Engineer: Which surface of the target does this antibody cover?

Analyst: A mostly helical face of a PRD domain-containing protein from Bacilli, where acidic side chains surround hydrophobic patches and a few basic residues. All structures and binding effects here are predictions from models, not measurements.

Engineer: The target sequence is MNEKVYIEAKECTMEIYEEFRNEQNFTVKQSVAATFEESIFPMKKDKVEYTSVFLNLALICLKHGFMPNYILNRIEKIKKQPLKNLSSAEISQYNEDLTEIDNLLSQGDFEIDKDDIYLLRVNMLLGE

The starting Fv is VH: EVQLVQSGAEVKKPGASVKVSCKASGYTFLDYPIHWVRQAPGQGLEWMGRINPLFDYTNYAQKFQGRVTMTRDTSISTAYMELSRLRSDDTAVYYCARGEGDYWGQGTLVTVSS VL: QSVLTQPPSVSEAPRQRVTISCSGSSSNDRIRYVHWYQQLPGKAPKLLIYYDDDRAAGVSDRFSGSKSGTSASLAISGLQSEDEADYYCAAAYRFRPIYVFGGGTKLTVL

Computed backbone of the complex, before any changes:
């Protein structure tokens, strides 16, 4: 059983994001888009991994006061198909991440970013 | 038709550098990473690194850290791999490959001899 | 040094089935998605299987991939003389785009 896939994907997502922010000097929005593309492409068959990437990029965006449409749309789909077969520690982190996202969404202190230049690329990569 | 066309064979002396080009056509260059893979005579494939041309984002094999630089010129859809401080065991065919390797360049023979 | 282990060679009679294994060394926690390549003499590698079990475009259904735990396999059924080649697996480490090739397997069709 892959007991750490959610947590490892979360850690790698944050590491890649910080590389774009700090080493490439990308803006927050650019770093989120770049991190998504570098993360989701090799993991398209792993629902746990891709869920972790989307939830954690959503948290980054909400904490910076914005939400790209391509992430928001995926959050709604993720909520309809909850992850299964997670370890106790992974379930705890997964539920904490979902709860924090729900709290931030209901606070409403963010703007929807409708002009994401990577929307078409996201649809291509995910077969939508 | 997707194509990756590499620069021609090179003969170099130890201590020199080589820069191999890989010109892409038939697809949107920015949509796929480019990998560099080499193969010494009679040996297996060895991954050197990759570049995501959209973000100019590179990842290198540990063995080549400090000696390899991967770049691209998006205006001419071309990726580059430069290997410095060459030694005789760098003699190999160098390939570029798109994405998961659905398309490969024809290979570039680099010979390092004194 | 390769961190993906393949047998150096395999052989089997025409029309039979052969499998080629690919397994991570103890120095790696987990092989992510495995890709398989065929290399004919003097040619660039050709993608056969990607993401463990997806067949590349134009590749015969005689080729199939599978993965279980830390080990992956390429199966070739209905062996033909033109299947004689070197076969390589490749995989990324964890979630980062750092890749490695296996050492390669020479297939002989007797």
């Amino acid at each position: 059983m892959n007991e750490k896939v959610y947590i490892e994907a979360k850690e790698c997502t944050m590491e890649i994001y910080e590389e774009f922010r700090n080493e490439q000097n990308f803006t927050v929005k650019q770093s989120v888009a770049a991190t998504f593309e570098e993360s989701i492409f090799p993991m398209k068959k792993d629902k746990v991994e891709y869920t972790s990437v989307f939830l954690n990029l959503a948290l980054i965006c909400l904490k910076h006061g914005f939400m790209p449409n391509y992430i928001l749309n995926r959050i709604e789909k993720i909520k309809k198909q909850p992850l299964k077969n997670l370890s106790s520690a992974e379930i705890s982190q997964y539920n904490e991440d979902l709860t924090e996202i729900d709290n931030l969404l209901s606070q409403g202190d963010f703007e929807i970013d409708k002009d994401d230049i990577y929307l078409l690329r996201v649809n291509m990569l995910l077969g939508e | 038709e997707v194509q990756l066309v590499q620069s021609g064979a090179e003969v170099k002396k130890p201590g020199a550098s080589v820069k191999v080009s890989c010109k892409a056509s038939g697809y949107t260059f920015l949509d796929y990473p480019i990998h560099w893979v080499r193969q010494a005579p009679g040996q297996g494939l060895e991954w050197m690194g990759r570049i995501n041309p959209l973000f100019d984002y590179t990842n290198y094999a540990q063995k080549f850290q400090g000696r390899v630089t991967m770049t691209r010129d998006t205006s001419i859809s071309t990726a580059y791999m430069e290997l410095s401080r060459l030694r005789s065991d760098d003699t190999a065919v160098y390939y570029c490959a798109r994405g998961e390797g659905d398309y490969w360049g024809q290979g570039t023979l680099v010979t390092v001899s004194s | 040094q390769s961190v993906l282990t393949q047998p150096p060679s395999v052989s089997e009679a025409p029309r039979q089935r052969v499998t080629i294994s690919c397994s991570g060394s103890s120095s790696n926690d987990r092989i992510r998605y495995v890709h398989w390549y065929q290399q004919l003499p003097g040619k660039a590698p050709k993608l056969l299987i990607y993401y463990d079990d997806d067949r590349a475009a134009g590749v015969s259904d005689r080729f199939s991939g599978s993965k279980s735990g830390t080990s992956a396999s390429l199966a070739i059924s209905g062996l033909q003389s033109e299947d004689e080649a070197d076969y390589y697996c490749a995989a990324a480490y964890r979630f980062r785009p750092i890749y490695v090739f296996g050492g390669g397997t020479k297939l002989t069709v007797l």

Numbering is sequential along each chain. The first mutant is light-chain D54->N, in CDR-L2, where the aspartate forms a salt bridge with target K45. What happens?

Analyst: Predicted affinity is lower, so the starting design remains the current lead. The mutant has no reliable pose, but losing the charge opposite the lysine is a plausible cause.

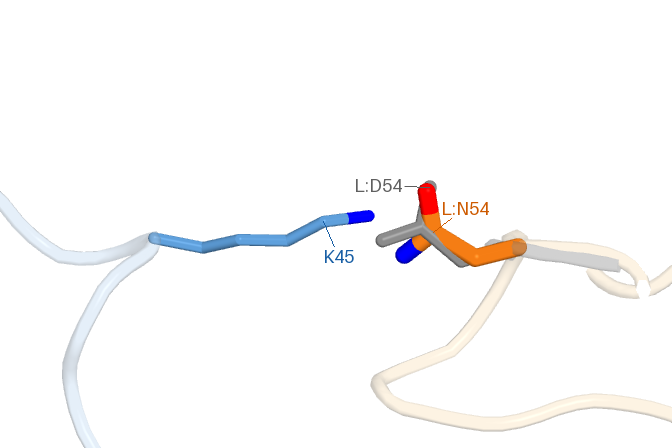
Light-chain D54->N overlaid on the earlier pose near target K45, with the old side chain gray, the new one orange and target residues blue. Each close-up shows one of several predicted models, with close polar atoms joined by dashes; the text follows the consensus of the predictions, so the two can differ.

Engineer: How about light-chain Y51->G with P97->R? Y51, in CDR-L2, lies against target P42 and K45 and hydrogen-bonds to the F41 backbone and K45. P97, in CDR-L3, grazes target E38.

Analyst: The modelled interaction gets stronger, and this becomes the current lead. The pose shifts: G51 only brushes K45, while R97 pairs with target E15 and rests against I16. Light-chain R94 also reaches E15, and light-chain R96 loses its bridge to target E19. Arginine plausibly suits this acidic patch, but neither replacement can be credited alone.

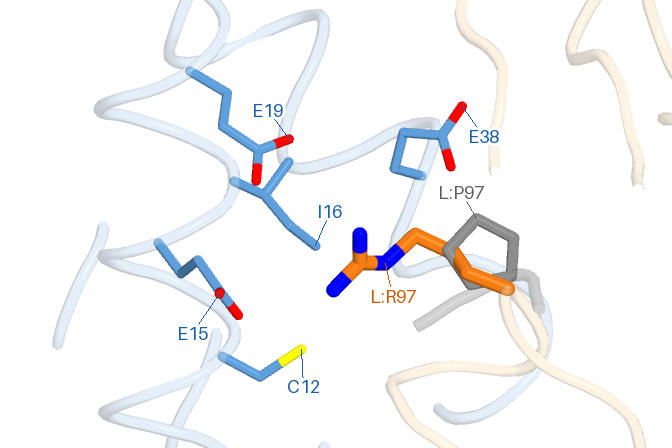
Light-chain P97->R with target E15, I16, E19 and E38.

Engineer: Heavy-chain N52, in CDR-H2, hydrogen-bonds to target E38. What does N52->E do?

Analyst: Predicted binding is unchanged, and the current lead stays. The glutamate forms a salt bridge with target R121 but sits near the like-charged E37, so attraction and repulsion may cancel.

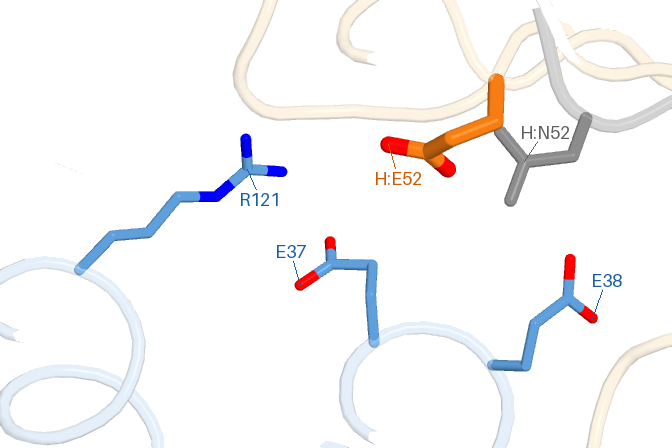
Heavy-chain N52->E with target E37, E38 and R121.

Engineer: And heavy-chain D56->N, in the same loop? The aspartate only skims target Q24.

Analyst: It outperforms in silico and is carried forward. The asparagine still hardly meets Q24, though heavy-chain L54 gains contact with target R121, and light-chain G51 a backbone hydrogen bond to target K44. Removing negative charge near an acidic surface may help; the local contacts don't explain it.

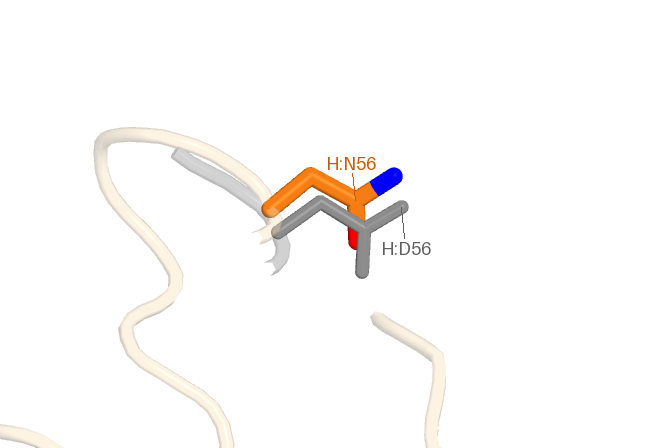
Heavy-chain D56->N, with no target residue close enough to draw.

Engineer: Light-chain F95, in CDR-L3, nestles among target A9, C12, I16, S39 and V53. What about F95->G?

Analyst: The modelled interaction holds about steady, so the current lead stands. Glycine keeps only marginal contact with C12, and light-chain R32 loses its bridge to target D46. The contacts don't explain why this is tolerated.

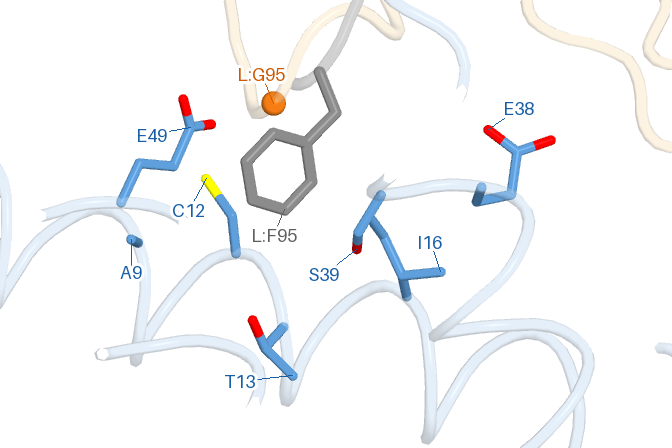
Light-chain F95->G with target A9, C12, I16 and S39.

Engineer: Next is heavy-chain Y57->M, in CDR-H2. The tyrosine hydrogen-bonds to target E19 and leans on F20 and E38.

Analyst: That is predicted to destabilize the complex, and tyrosine stays. Methionine touches the same residues without the hydrogen bond, and a new bridge from light-chain R97 to E38 doesn't compensate. The hydroxyl, the ring or both probably matter.

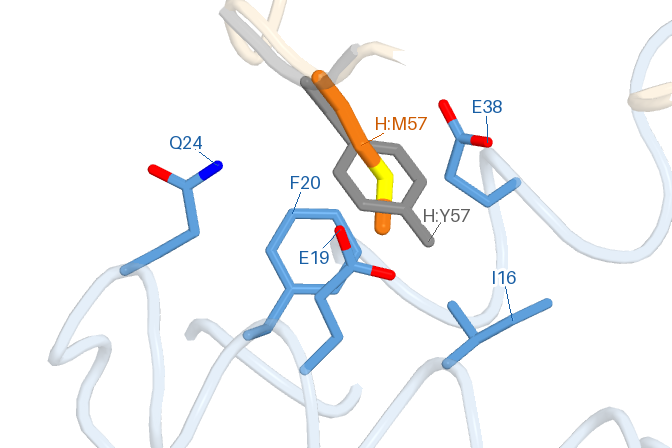
Heavy-chain Y57->M with target E19, F20 and E38.

Engineer: Heavy-chain R50, also in CDR-H2, has a salt bridge with target E38. How does R50->Q fare?

Analyst: Predicted affinity is about the same, and it isn't adopted. Glutamine scarcely reaches E38, and the pose shifts. Heavy-chain Y57 loses its hydrogen bond to target E19, but light-chain R94 pairs with that glutamate and light-chain R96 hydrogen-bonds to the target's E37 backbone, perhaps offsetting the losses.

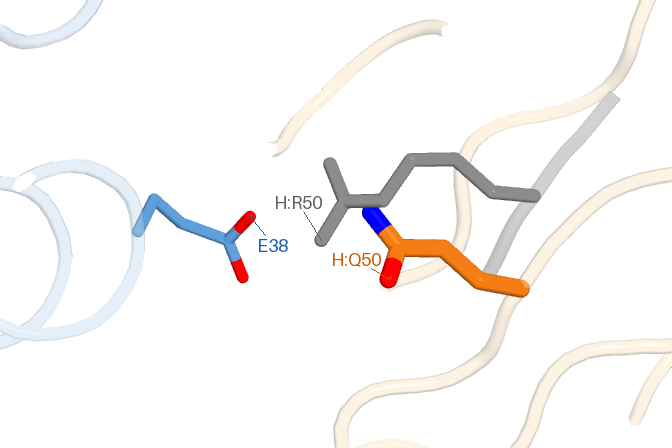
Heavy-chain R50->Q with target E38.

Engineer: What about heavy-chain L30->S, in CDR-H1, where leucine just brushes target R121?

Analyst: It performs on a par with the current lead in silico, so leucine remains. Serine makes no lasting target contact, and there was probably little to lose.

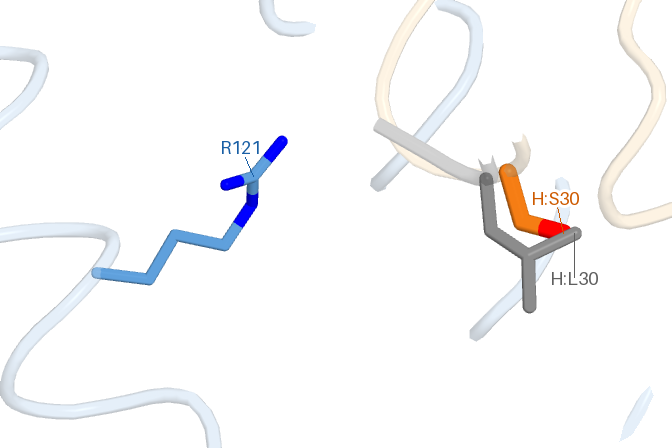
Heavy-chain L30->S with target R121.

Engineer: In CDR-L1, light-chain R30 now forms a salt bridge with target E3. What follows from R30->N?

Analyst: Predicted binding is essentially unchanged, as is the current lead. Asparagine rests against target N2 instead, and light-chain G51 loses its bond to target K44. A bridge near the target's N-terminus may be too exposed to contribute much.

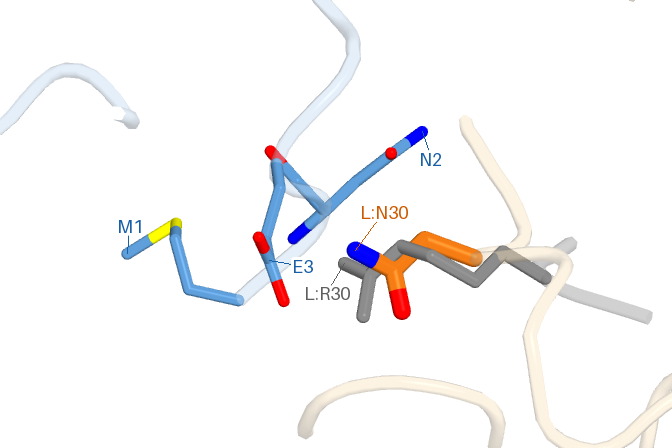
Light-chain R30->N with target M1, N2 and E3.

Engineer: And heavy-chain Y57->L, replacing the tyrosine that bonds to target E19 and lies against F20 and E38?

Analyst: The modelled interaction gets weaker, so it is dropped. Like methionine, leucine keeps those neighbours without the hydrogen bond, while light-chain R97 bridges to E38. Hydrophobic bulk alone seems insufficient at a spot that presents both an aromatic ring and a carboxylate.

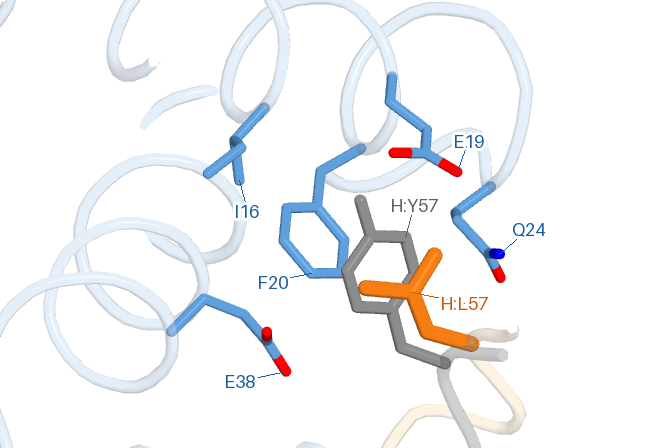
Heavy-chain Y57->L with target E19, F20 and E38.

Engineer: Now heavy-chain F55->L together with light-chain R96->A. F55, in CDR-H2, contacts target F20, F26, A34 and E37; R96, in CDR-L3, lies against target F41.

Analyst: The pair leaves predicted affinity about level and isn't kept. L55 gives up F26 but adds target E38 and M124, while A96 has no consistent contact. Leucine may fill the hydrophobic patch adequately, though opposing effects could be hidden.

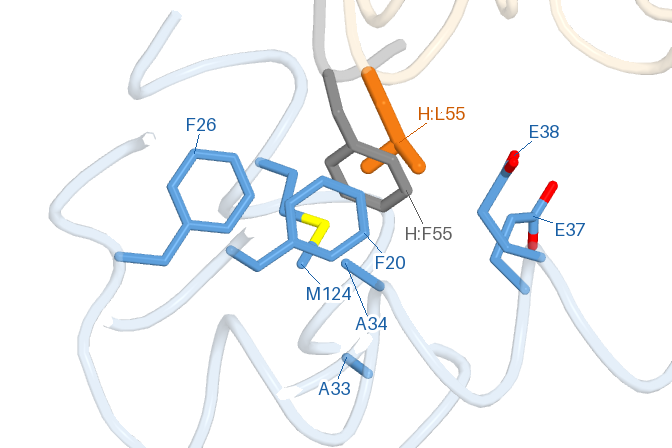
Heavy-chain F55->L with target F20, F26, A34, E37, E38 and M124.

Engineer: What about light-chain R94->N with Y99->T, both in CDR-L3? R94 pairs with target E15, and Y99 has no regular target contact.

Analyst: Predicted binding is greatly reduced, and the current lead stands. No dependable pose emerges. Losing the charge pair could be responsible, or the tyrosine may support the loop or the pairing of the chains; this mutant can't separate those possibilities.

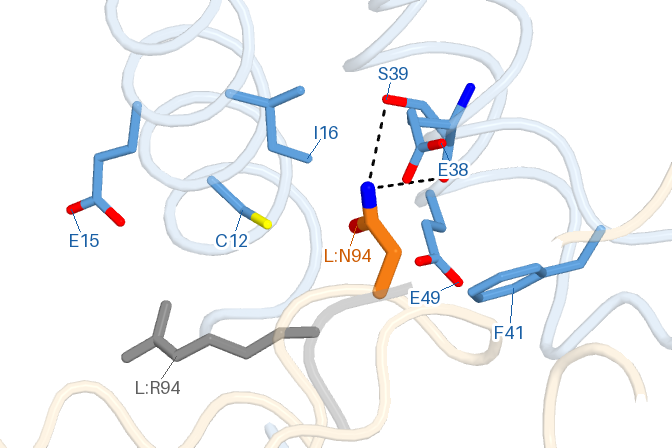
Light-chain R94->N with target C12, E15 and I16.

Engineer: Back at heavy-chain L30, which grazes target R121, what does L30->M do?

Analyst: It is predicted to leave the complex about as stable, so leucine stays. Methionine reaches target L125, and light-chain R96 gains a bridge to target E49. With serine also neutral, this position appears permissive.

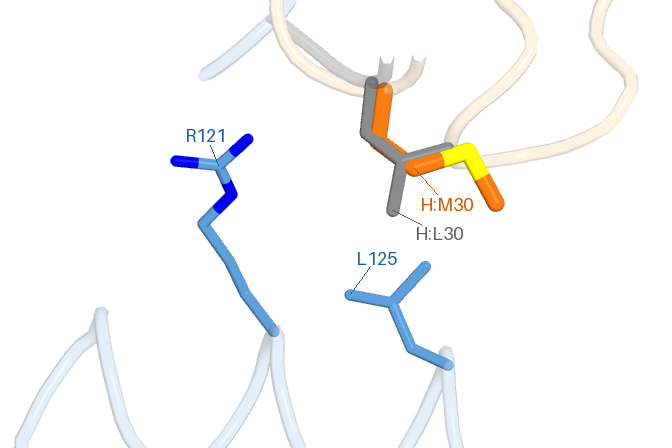
Heavy-chain L30->M with target R121 and L125.

Engineer: And heavy-chain N52->R, in place of the asparagine that hydrogen-bonds to target E38?

Analyst: No clear change in predicted affinity, and no new lead. Arginine forms a salt bridge with E38 and hydrogen-bonds to the target's E37 backbone. The cost of pulling charges out of water may offset those bonds.

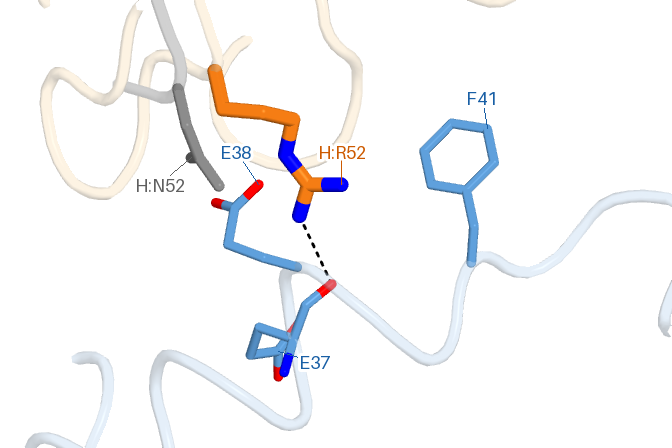
Heavy-chain N52->R with target E37, E38 and F41.

Engineer: What about light-chain R96->G alone? The arginine rests against target F41.

Analyst: Predicted binding is improved, and this becomes the current lead. Glycine makes no persistent target contact, so contacts don't explain the gain. It may let CDR-L3 adopt a backbone shape that alanine can't, but the alanine mutant also carried heavy-chain F55->L, which clouds the comparison.

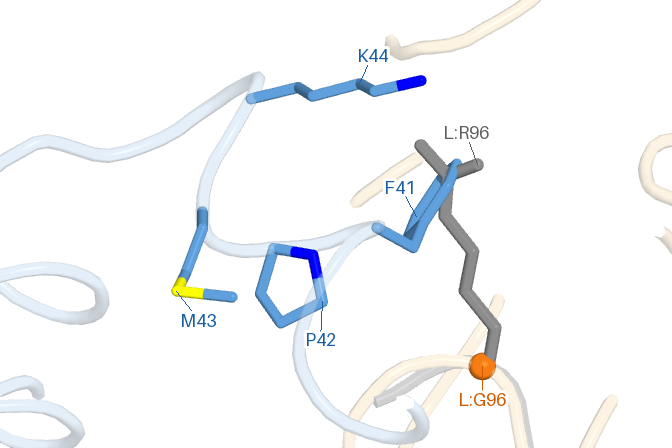
Light-chain R96->G with target F41, P42, M43 and K44.

Engineer: On that background, heavy-chain N52 still hydrogen-bonds to target E38. How does N52->R do here?

Analyst: The modelled interaction is again about the same, and asparagine stays. Arginine now bridges to target E37 as well as E38. With glutamate also neutral earlier, charge here seems to offer little net benefit.

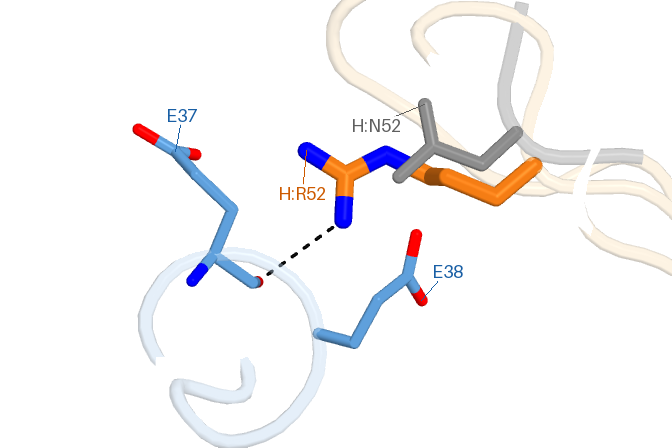
Heavy-chain N52->R with target E37 and E38.

Engineer: And light-chain Y50->L with G51->T? Y50 is a framework residue without stable target contact, and G51 skims target K45.

Analyst: Predicted binding is unchanged, so neither is kept. L50 stays clear of the target, while T51 settles against K45, apparently adding too little to matter.

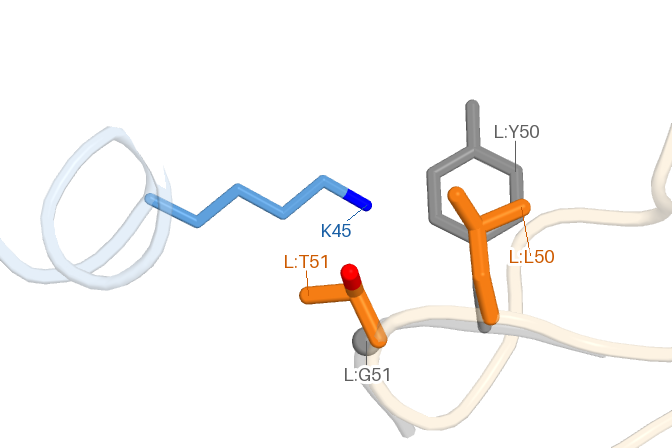
Light-chain G51->T and Y50->L with target K45.

Engineer: Which design comes out best overall?

Analyst: The one carrying heavy-chain D56->N and light-chain Y51->G, R96->G and P97->R. It far outperforms the start in silico, with a confidently predicted interface.

Its sequence is VH: EVQLVQSGAEVKKPGASVKVSCKASGYTFLDYPIHWVRQAPGQGLEWMGRINPLFNYTNYAQKFQGRVTMTRDTSISTAYMELSRLRSDDTAVYYCARGEGDYWGQGTLVTVSS VL: QSVLTQPPSVSEAPRQRVTISCSGSSSNDRIRYVHWYQQLPGKAPKLLIYGDDDRAAGVSDRFSGSKSGTSASLAISGLQSEDEADYYCAAAYRFGRIYVFGGGTKLTVL

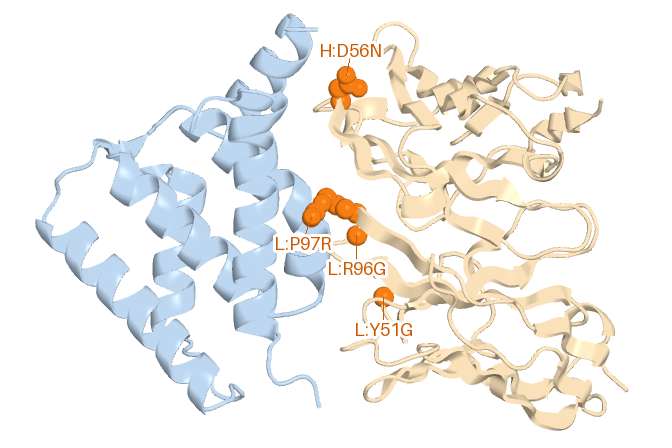
The whole final complex, with the target pale blue, the binder pale orange and side chains that differ from the start as orange spheres.

Engineer: So what does this target want from a binder?

Analyst: The predictions favor tyrosine at heavy-chain 57, facing target E19 and F20, and an acid at light-chain 54, opposite target K45. They favor arginines at light-chain 94 and 97, by target E15 and I16, though neither is tested alone. Neutral asparagine is preferred to aspartate at heavy-chain 56, and glycine to arginine at light-chain 96.

Hydrophobic contact comes from heavy-chain F55 around target F20 and A34, and from light-chain F95 around target C12 and I16, although the latter ring is dispensable in silico. Heavy-chain D31 pairs with target R121, and light-chain R32 with target D46 and E49, both untested. Heavy-chain 30, 50 and 52 and light-chain 30 tolerate the replacements tried.

The predictions argue against aliphatic side chains at heavy-chain 57, against neutralizing light-chain D54, and against combining light-chain R94->N with Y99->T. Extra salt bridges alone don't reliably raise predicted affinity on this surface.